Biochemist: What is the target?

Structural biologist: It is the bacterial molybdopterin synthase sulfur carrier subunit, which delivers sulfur during molybdenum cofactor synthesis. The site spans strands, loops and part of a helix, with hydrophobic side chains flanked by charged and polar ones.

Biochemist: The target sequence is: MKIELLLFASLKEKVGKSQVVVETNEHCTVQSLLDALFIQHPATNPFAKSIVVSVNREFADRGQVIQANDEVAIFPPVSGG

The starting binder, a nanobody, is: QVQLVESGGGLVRPGGSLRLSCAASGSEYILDVMGWYRQAPGKQRELVARIPDDGIIKYADSVKGRFTISRDNAKNAVYLQMNSLKPEDTAVYYCNALLFLGILLDYWGQGTQVTVSS

Backbone model:
Amino acid sequence: MKIELLLFASLKEKVGKSQVVVETNEHCTVQSLLDALFIQHPATNPFAKSIVVSVNREFADRGQVIQANDEVAIFPPVSGG
Amino acid sequence: QVQLVESGGGLVRPGGSLRLSCAASGSEYILDVMGWYRQAPGKQRELVARIPDDGIIKYADSVKGRFTISRDNAKNAVYLQMNSLKPEDTAVYYCNALLFLGILLDYWGQGTQVTVSS
Repeated sequence: MKIELLLFASLKEKVGKSQVVVETNEHCTVQSLLDALFIQHPATNPFAKSIVVSVNREFADRGQVIQANDEVAIFPPVSGG
Repeated sequence: QVQLVESGGGLVRPGGSLRLSCAASGSEYILDVMGWYRQAPGKQRELVARIPDDGIIKYADSVKGRFTISRDNAKNAVYLQMNSLKPEDTAVYYCNALLFLGILLDYWGQGTQVTVSS
């Protein structure tokens, strides 16, 4: 299954694109999607520990299952003031 | 505050064309992602098309080859050219915009009706 990820802020700047495609298994979690992302788009590796994921406009935990039609976005962590 | 205002909806015969427009007001920033969603009666809202600031445009499979999304960053506006319209395209069409400023800001318009009927 192919998942189109929206990238924002420093992730978008580092990768040079606002969207990337990640190929993954039909039954993937947020964590397995991120694992595939880091392999397929290595420019994202510096963010590996800190990436924040939203699914359908809501923050998602790493165990959440992703459906084929979900809207997935990834962000750098928000700095506390 | 940011407001999205849609226009261009209406009644059209099958095979006809419409062009939807949406302008954002009140934003100091270029919006990160703009797009169109639609909701037919009794159905869930679905993505029609989205266009990130400089990324890969995404279309729903049902509209590929018939609809074209574009944007004008100077106006913070997004457009949807709809050709070869079918009765199945009948829905309320909503403009959407995403802006990340440390939090994800998600804006929606009020919607514009598109009716495709003989």

Numbering runs sequentially along each chain, with no antibody scheme. What is our evidence?

Structural biologist: Nothing is measured in a lab: the structures are predicted, and each outcome is the model's judgment of the interface. Every trial is compared with the current lead, initially the starting nanobody.

Biochemist: The first mutation is Lys58 to Leu, in CDR2.

Structural biologist: The calculation favors it, so it becomes the current lead. Leucine still rests against the target's Glu4 but gives up the lysine's salt bridge. Meanwhile, the binder's Arg50 gains a hydrogen bond to the Glu4 backbone and a salt bridge with the target's Glu71, which may more than repay the loss.

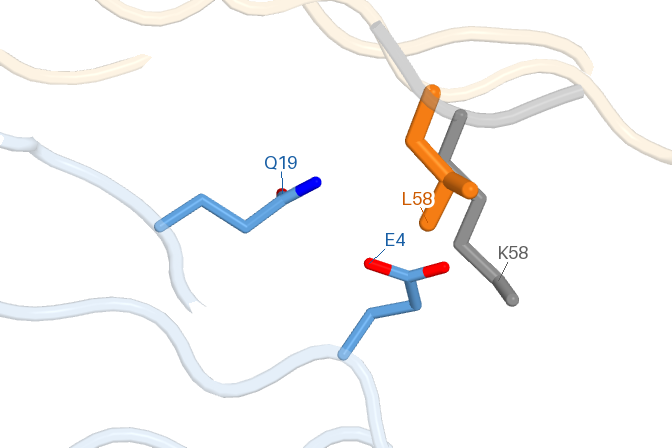
Lys58 to Leu near the target's Glu4 and Gln19, with the old side chain gray, the new one orange and target residues blue. These views use one predicted model apiece and draw its polar contacts as dashes; only those that persist from model to model count as bonds in the text.

Biochemist: What about Asp32 to Tyr in CDR1, Arg50 to Lys in CDR2 and Asn96 to Lys in CDR3, together?

Structural biologist: That set is strongly disfavored, and the model cannot place the binder reliably. In the lead, Asp32 pairs with the target's Lys12, Arg50 reaches Glu4, Leu6, Gln19 and Glu71, and Asn96 hydrogen-bonds to Arg57. Tyrosine removes a charge, lysine offers fewer hydrogen bonds than arginine, and Lys96 would face another positive residue. Any of these could contribute.

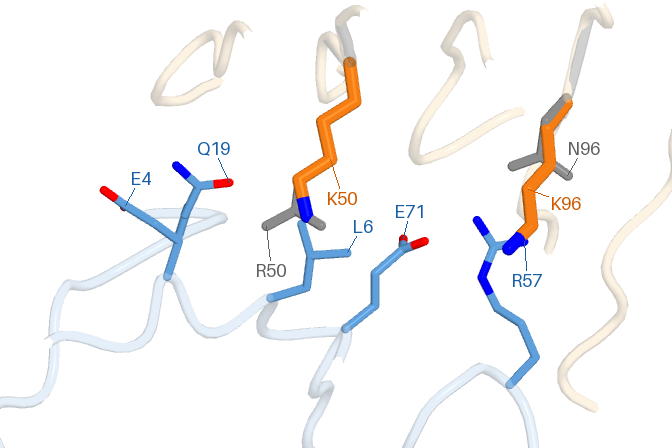
Arg50 to Lys and Asn96 to Lys, laid onto the earlier pose, with the target's Glu4, Gln19, Arg57 and Glu71.

Biochemist: And Asp53 to Ser in CDR2, with Leu98 to Ile and Phe100 to Tyr in CDR3?

Structural biologist: The calculation is indifferent, and the lead stays. The pose changes, however. Position 53 loses its salt bridge with the target's Lys12. Position 98 leaves Phe8 and Arg57 for Asp35, while position 100 leaves Phe8, Ala9, Phe75 and Pro76 for Ala36, Ile39 and Gln40, hydrogen-bonding to the last. A tie on a different surface doesn't show that the original site tolerates these mutations.

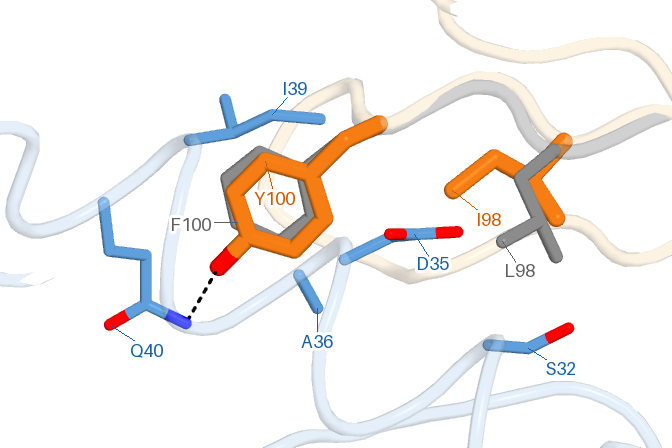
Phe100 to Tyr and Leu98 to Ile, with the old binder laid onto the new pose, near the target's Asp35, Ala36, Ile39 and Gln40.

Biochemist: How does Leu104 to Gly, in CDR3, fare?

Structural biologist: It is heavily disfavored, leaving no dependable pose. Leu104 lies against the target's Phe75. Glycine removes that hydrophobic contact and adds backbone flexibility, and either could unsettle the loop.

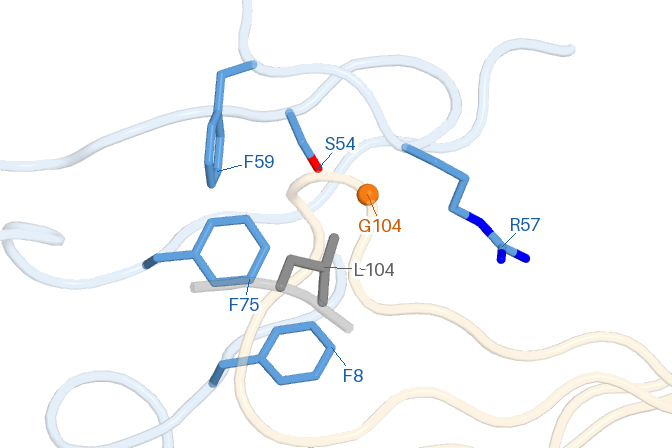
Leu104 to Gly, laid onto the earlier pose, near the target's Phe8, Arg57 and Phe75.

Biochemist: Next is Asp54 to Leu, in CDR2.

Structural biologist: The calculation strongly disfavors it, and the docking becomes uncertain. Asp54 hydrogen-bonds to both the side chain and backbone of the target's Ser18. Leucine's side chain can make neither bond, which probably costs the loop an anchor.

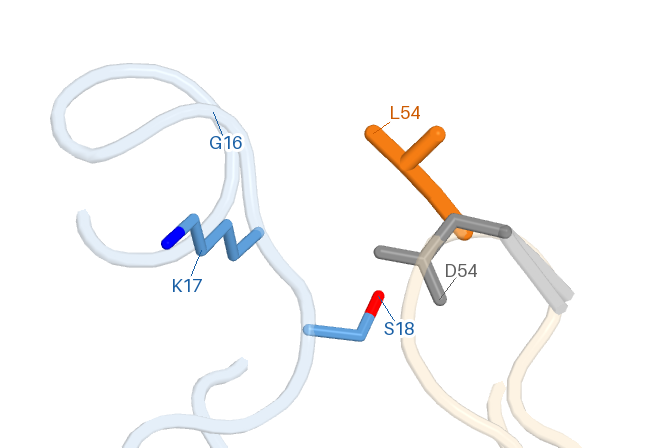
Asp54 to Leu beside the target's Gly16, Lys17 and Ser18.

Biochemist: Suppose we combine Asp32 to Ala in CDR1 with Asn96 to Met and Leu104 to Pro in CDR3?

Structural biologist: The trio is disfavored by a wide margin, with no trustworthy complex. It removes the groups that bond to the target's Lys12 and Arg57, and puts a backbone-constraining proline where leucine meets Phe75. Their separate effects can't be untangled.

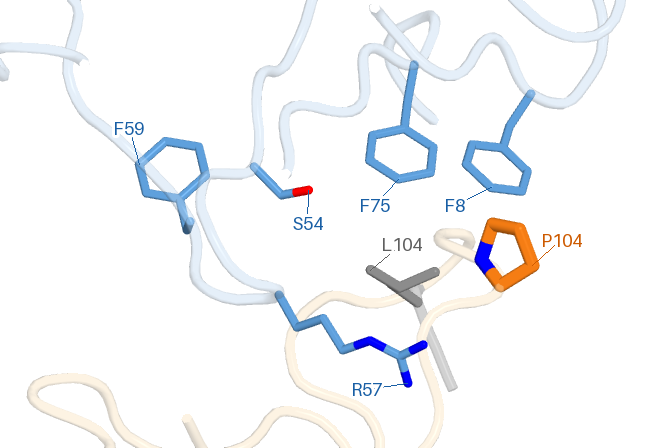
Leu104 to Pro near the target's Phe8, Arg57 and Phe75.

Biochemist: What happens with Val33 to Leu, in CDR1?

Structural biologist: It is sharply disfavored, and the model settles on no clear arrangement. Val33 nestles against the target's Leu6 and Phe8. Leucine is also hydrophobic, but longer and differently branched, so I suspect it doesn't fit the space.

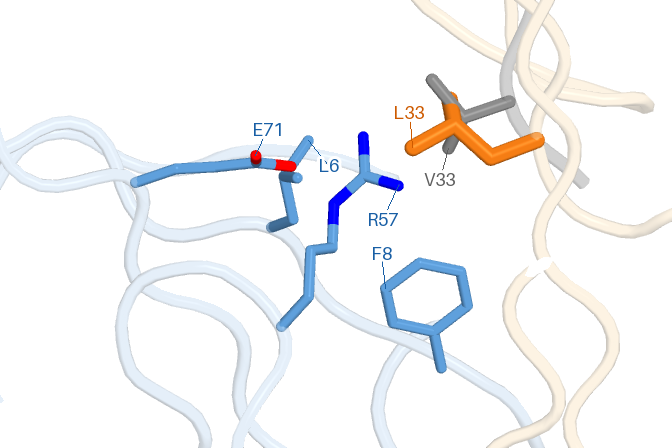
Val33 to Leu near the target's Leu6 and Phe8.

Biochemist: And Gly102 to Tyr, in CDR3?

Structural biologist: The calculation disfavors that strongly too, giving no reliable pose. Gly102 only grazes the target's Val78, so lost contact explains little. The loop may need a backbone shape that glycine adopts easily, or lack room for a ring.

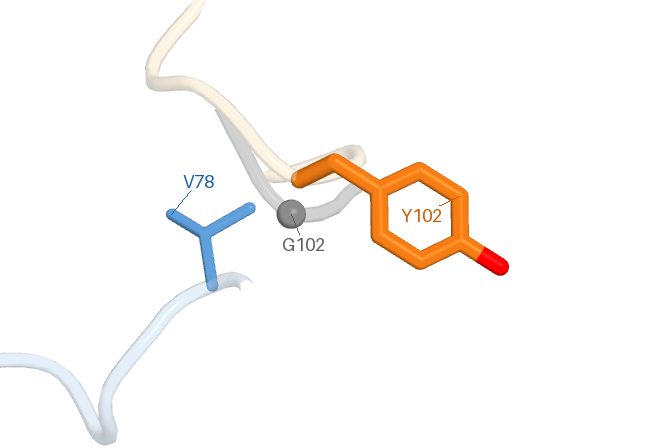
Gly102 to Tyr beside the target's Val78.

Biochemist: What of Asp106 to Gly, also in CDR3?

Structural biologist: It is heavily disfavored, and the binder's position becomes doubtful. Asp106 leans on the target's Arg57 and forms a salt bridge with it. Glycine supplies neither charge nor side chain, and may loosen the base of the loop as well.

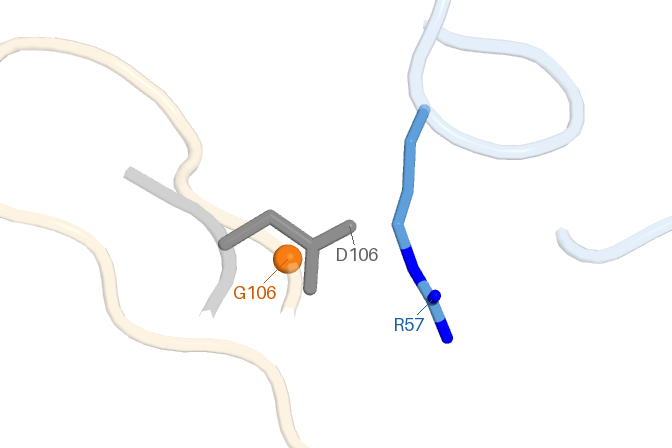
Asp106 to Gly beside the target's Arg57.

Biochemist: Now take Pro52 to Leu, in CDR2.

Structural biologist: This is favored by the calculation and joins Leu58 in the current lead. Proline touches only the target's Ser18, whereas leucine also reaches Leu6, and the binder's Asp53 gains a hydrogen bond to Ser18. That added hydrophobic and polar contact seems to outweigh the binder's Val33 losing Leu6 and its framework Tyr37 losing Glu71.

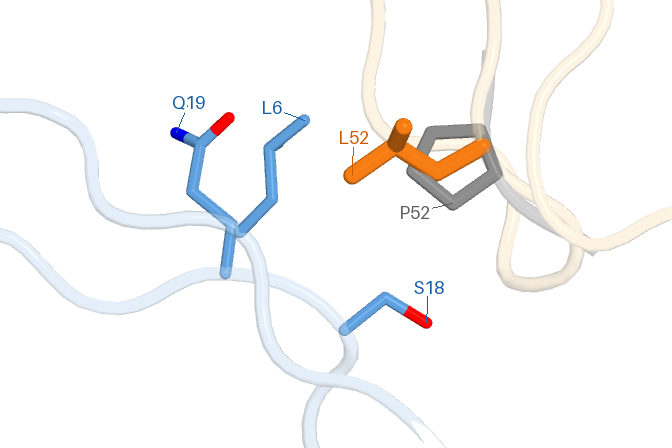
Pro52 to Leu near the target's Leu6, Ser18 and Gln19.

Biochemist: How about Asp54 to Glu, in the same loop?

Structural biologist: The calculation strongly disfavors it, and no convincing pose emerges. Glutamate keeps the charge, but its extra methylene probably puts the carboxylate out of register with the target's Ser18. Taken with the leucine result, this suggests that both length and hydrogen bonding matter here.

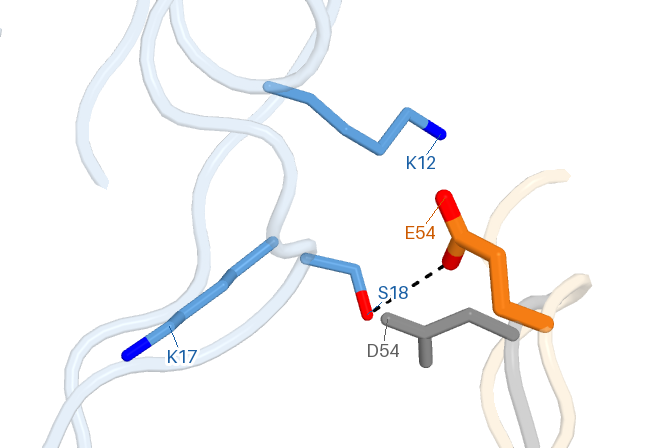
Asp54 to Glu near the target's Lys12, Lys17 and Ser18.

Biochemist: And Ile57 to Thr, still in CDR2?

Structural biologist: It is neither favored nor disfavored, so the lead stands. Neither side chain makes lasting contact with the target. The binder's Leu52 picks up a contact with the target's Gln19, to no evident benefit.

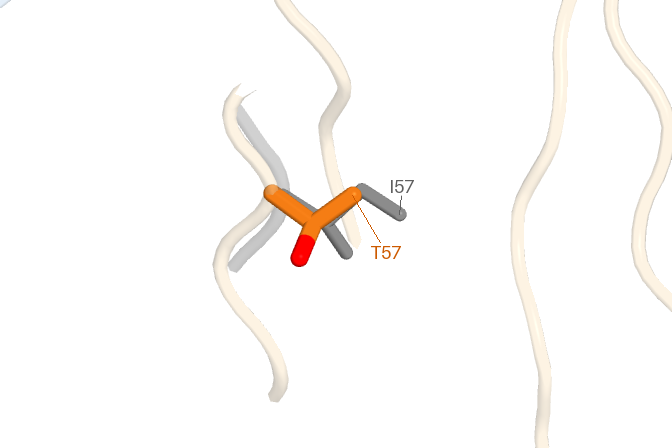
Ile57 to Thr, with no target residue close enough to draw.

Biochemist: What does Ile103 to Val do, in CDR3?

Structural biologist: The calculation treats it as neutral, and it isn't kept. Neither residue engages the target consistently, so trimming one methyl group presumably leaves the interface alone.

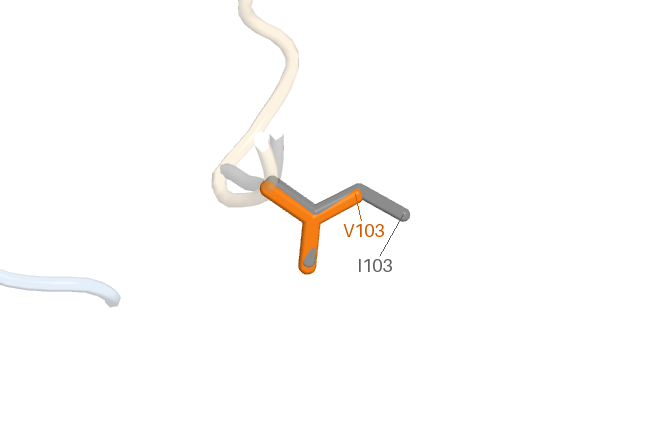
Ile103 to Val, with no target residue near enough to show.

Biochemist: Then its neighbor, Leu104 to Trp?

Structural biologist: That is disfavored by a large margin, without a credible pose. Tryptophan may be too bulky for leucine's place against the target's Phe75. Since glycine is also disfavored, the position seems to need a medium-sized hydrophobic side chain.

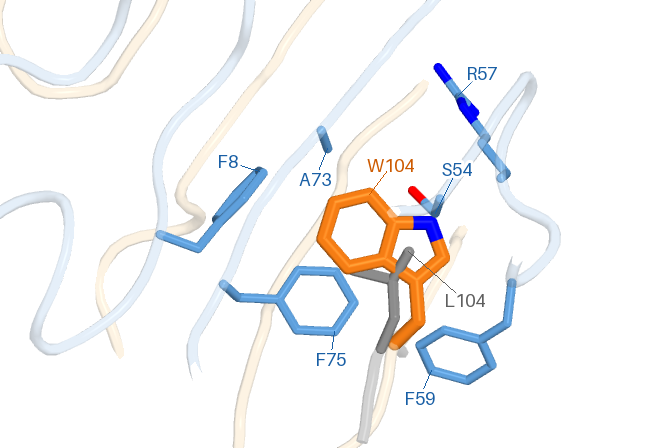
Leu104 to Trp near the target's Phe8, Arg57, Phe59 and Phe75.

Biochemist: What if Ile57 to Thr and Leu58 to Lys in CDR2 come together with Ile103 to Val in CDR3?

Structural biologist: The calculation favors the combination, and all three enter the current lead. Leu58 by now only brushes the target's Glu4, and lysine restores the salt bridge. Thr57 and Val103 still make no persistent contact and are each neutral alone, so lysine is the likeliest contributor, though it isn't tested alone on this lead. This reverses the first mutation, suggesting that the preference at 58 depends on its surroundings, which now include Leu52.

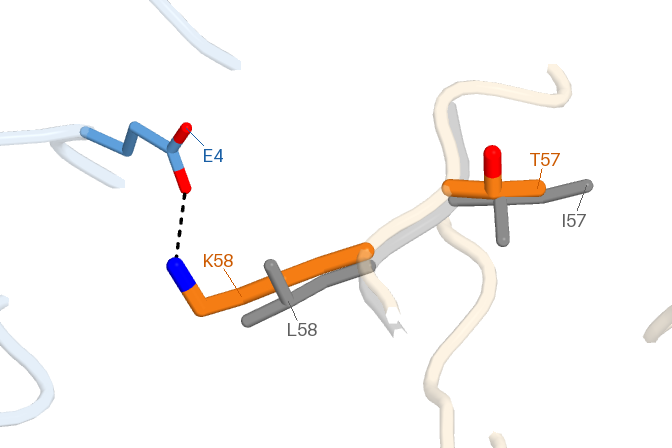
Leu58 to Lys and Ile57 to Thr, with the target's Glu4.

Biochemist: How about Leu52 to Ile in CDR2, plus Asn96 to Thr and Asp106 to Ala in CDR3?

Structural biologist: These are disfavored by the calculation. Ile52 keeps the target's Leu6 and Ser18, and Thr96 still hydrogen-bonds to Arg57, but Ala106 touches Arg57 without a salt bridge. The binder's Asp32 and Arg50 also lose their bridges to Lys12 and Glu4. Its Tyr37 trades a hydrogen bond to Arg57 for packing on Asn56 and Arg57, and Val33 regains Leu6. The extra packing apparently can't replace the polar links, though no single mutation can be blamed.

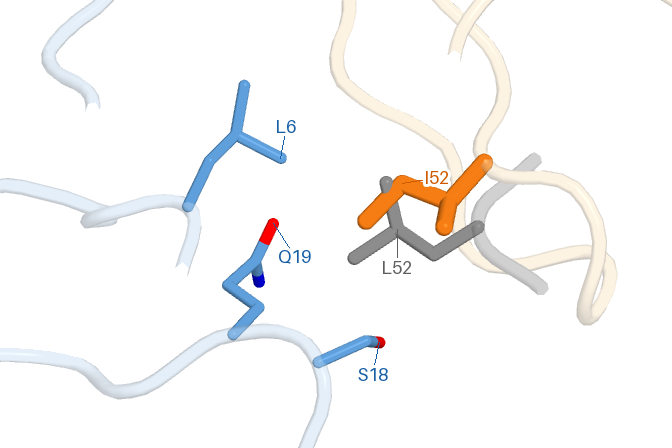
Leu52 to Ile near the target's Leu6, Ser18 and Gln19.

Biochemist: And Leu52 to Arg, in CDR2?

Structural biologist: The calculation disfavors it. Arginine hydrogen-bonds to the backbone of the target's Leu7 and Ser18, but gives up Leu6 and brings positive charge close to Lys12. The binder's Asp53 loses its hydrogen bond to Ser18, Asp54 its packing there, and Leu104 its contact with Arg57. Repulsion and lost packing plausibly outweigh the new bonds.

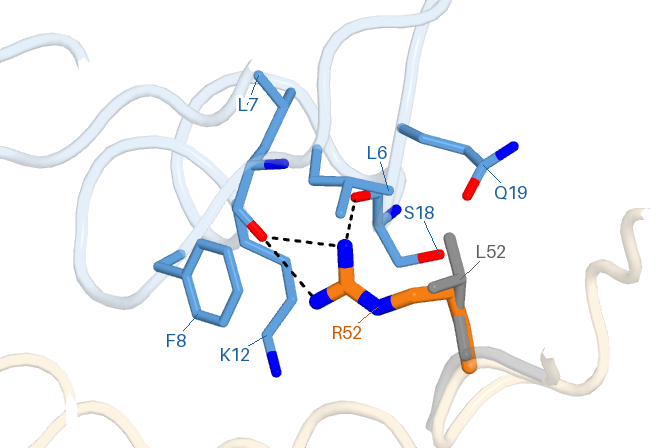
Leu52 to Arg near the target's Leu6, Leu7, Lys12 and Ser18.

Biochemist: Which design is best overall?

Structural biologist: The one carrying Pro52 to Leu, Ile57 to Thr and Ile103 to Val, with its original Lys58 restored. The calculation strongly favors it over the start and is confident of its interface, though real binding remains unknown.

Its sequence is: QVQLVESGGGLVRPGGSLRLSCAASGSEYILDVMGWYRQAPGKQRELVARILDDGITKYADSVKGRFTISRDNAKNAVYLQMNSLKPEDTAVYYCNALLFLGVLLDYWGQGTQVTVSS

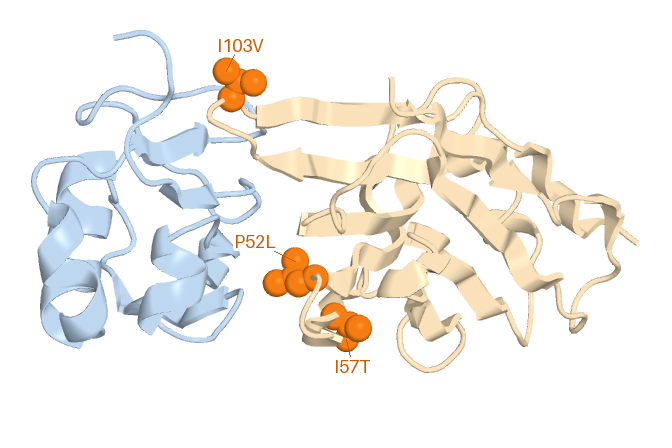
The final complex, with the target pale blue, the binder pale orange and side chains that differ from the start as orange spheres.

Biochemist: So what does this target want from a binder?

Structural biologist: The predictions favor closely fitted hydrophobic side chains surrounded by complementary polar ones. The binder's Val33, Phe100 and Leu104 cover the target's Phe8, with the latter two also on Phe75, while Leu52 covers Leu6. Gly102 allows a backbone hydrogen bond to the target's Ser79.

Around them, the binder's acidic Asp32 and Asp53 meet Lys12, and the short Asp54 holds Ser18. Its basic Arg50 pairs with Glu4 and Glu71, and Lys58 with Glu4. The target's Arg57 takes a salt bridge from Asp106, hydrogen bonds from Tyr37 and Asn96, and packing from Leu98 and Leu104.

Binder positions 57 and 103 tolerate the small changes tried. The predictions argue against extra bulk at 33, 102 or 104, glycine at 104 or 106, positive charge at 52, and replacing Asp54, even with glutamate.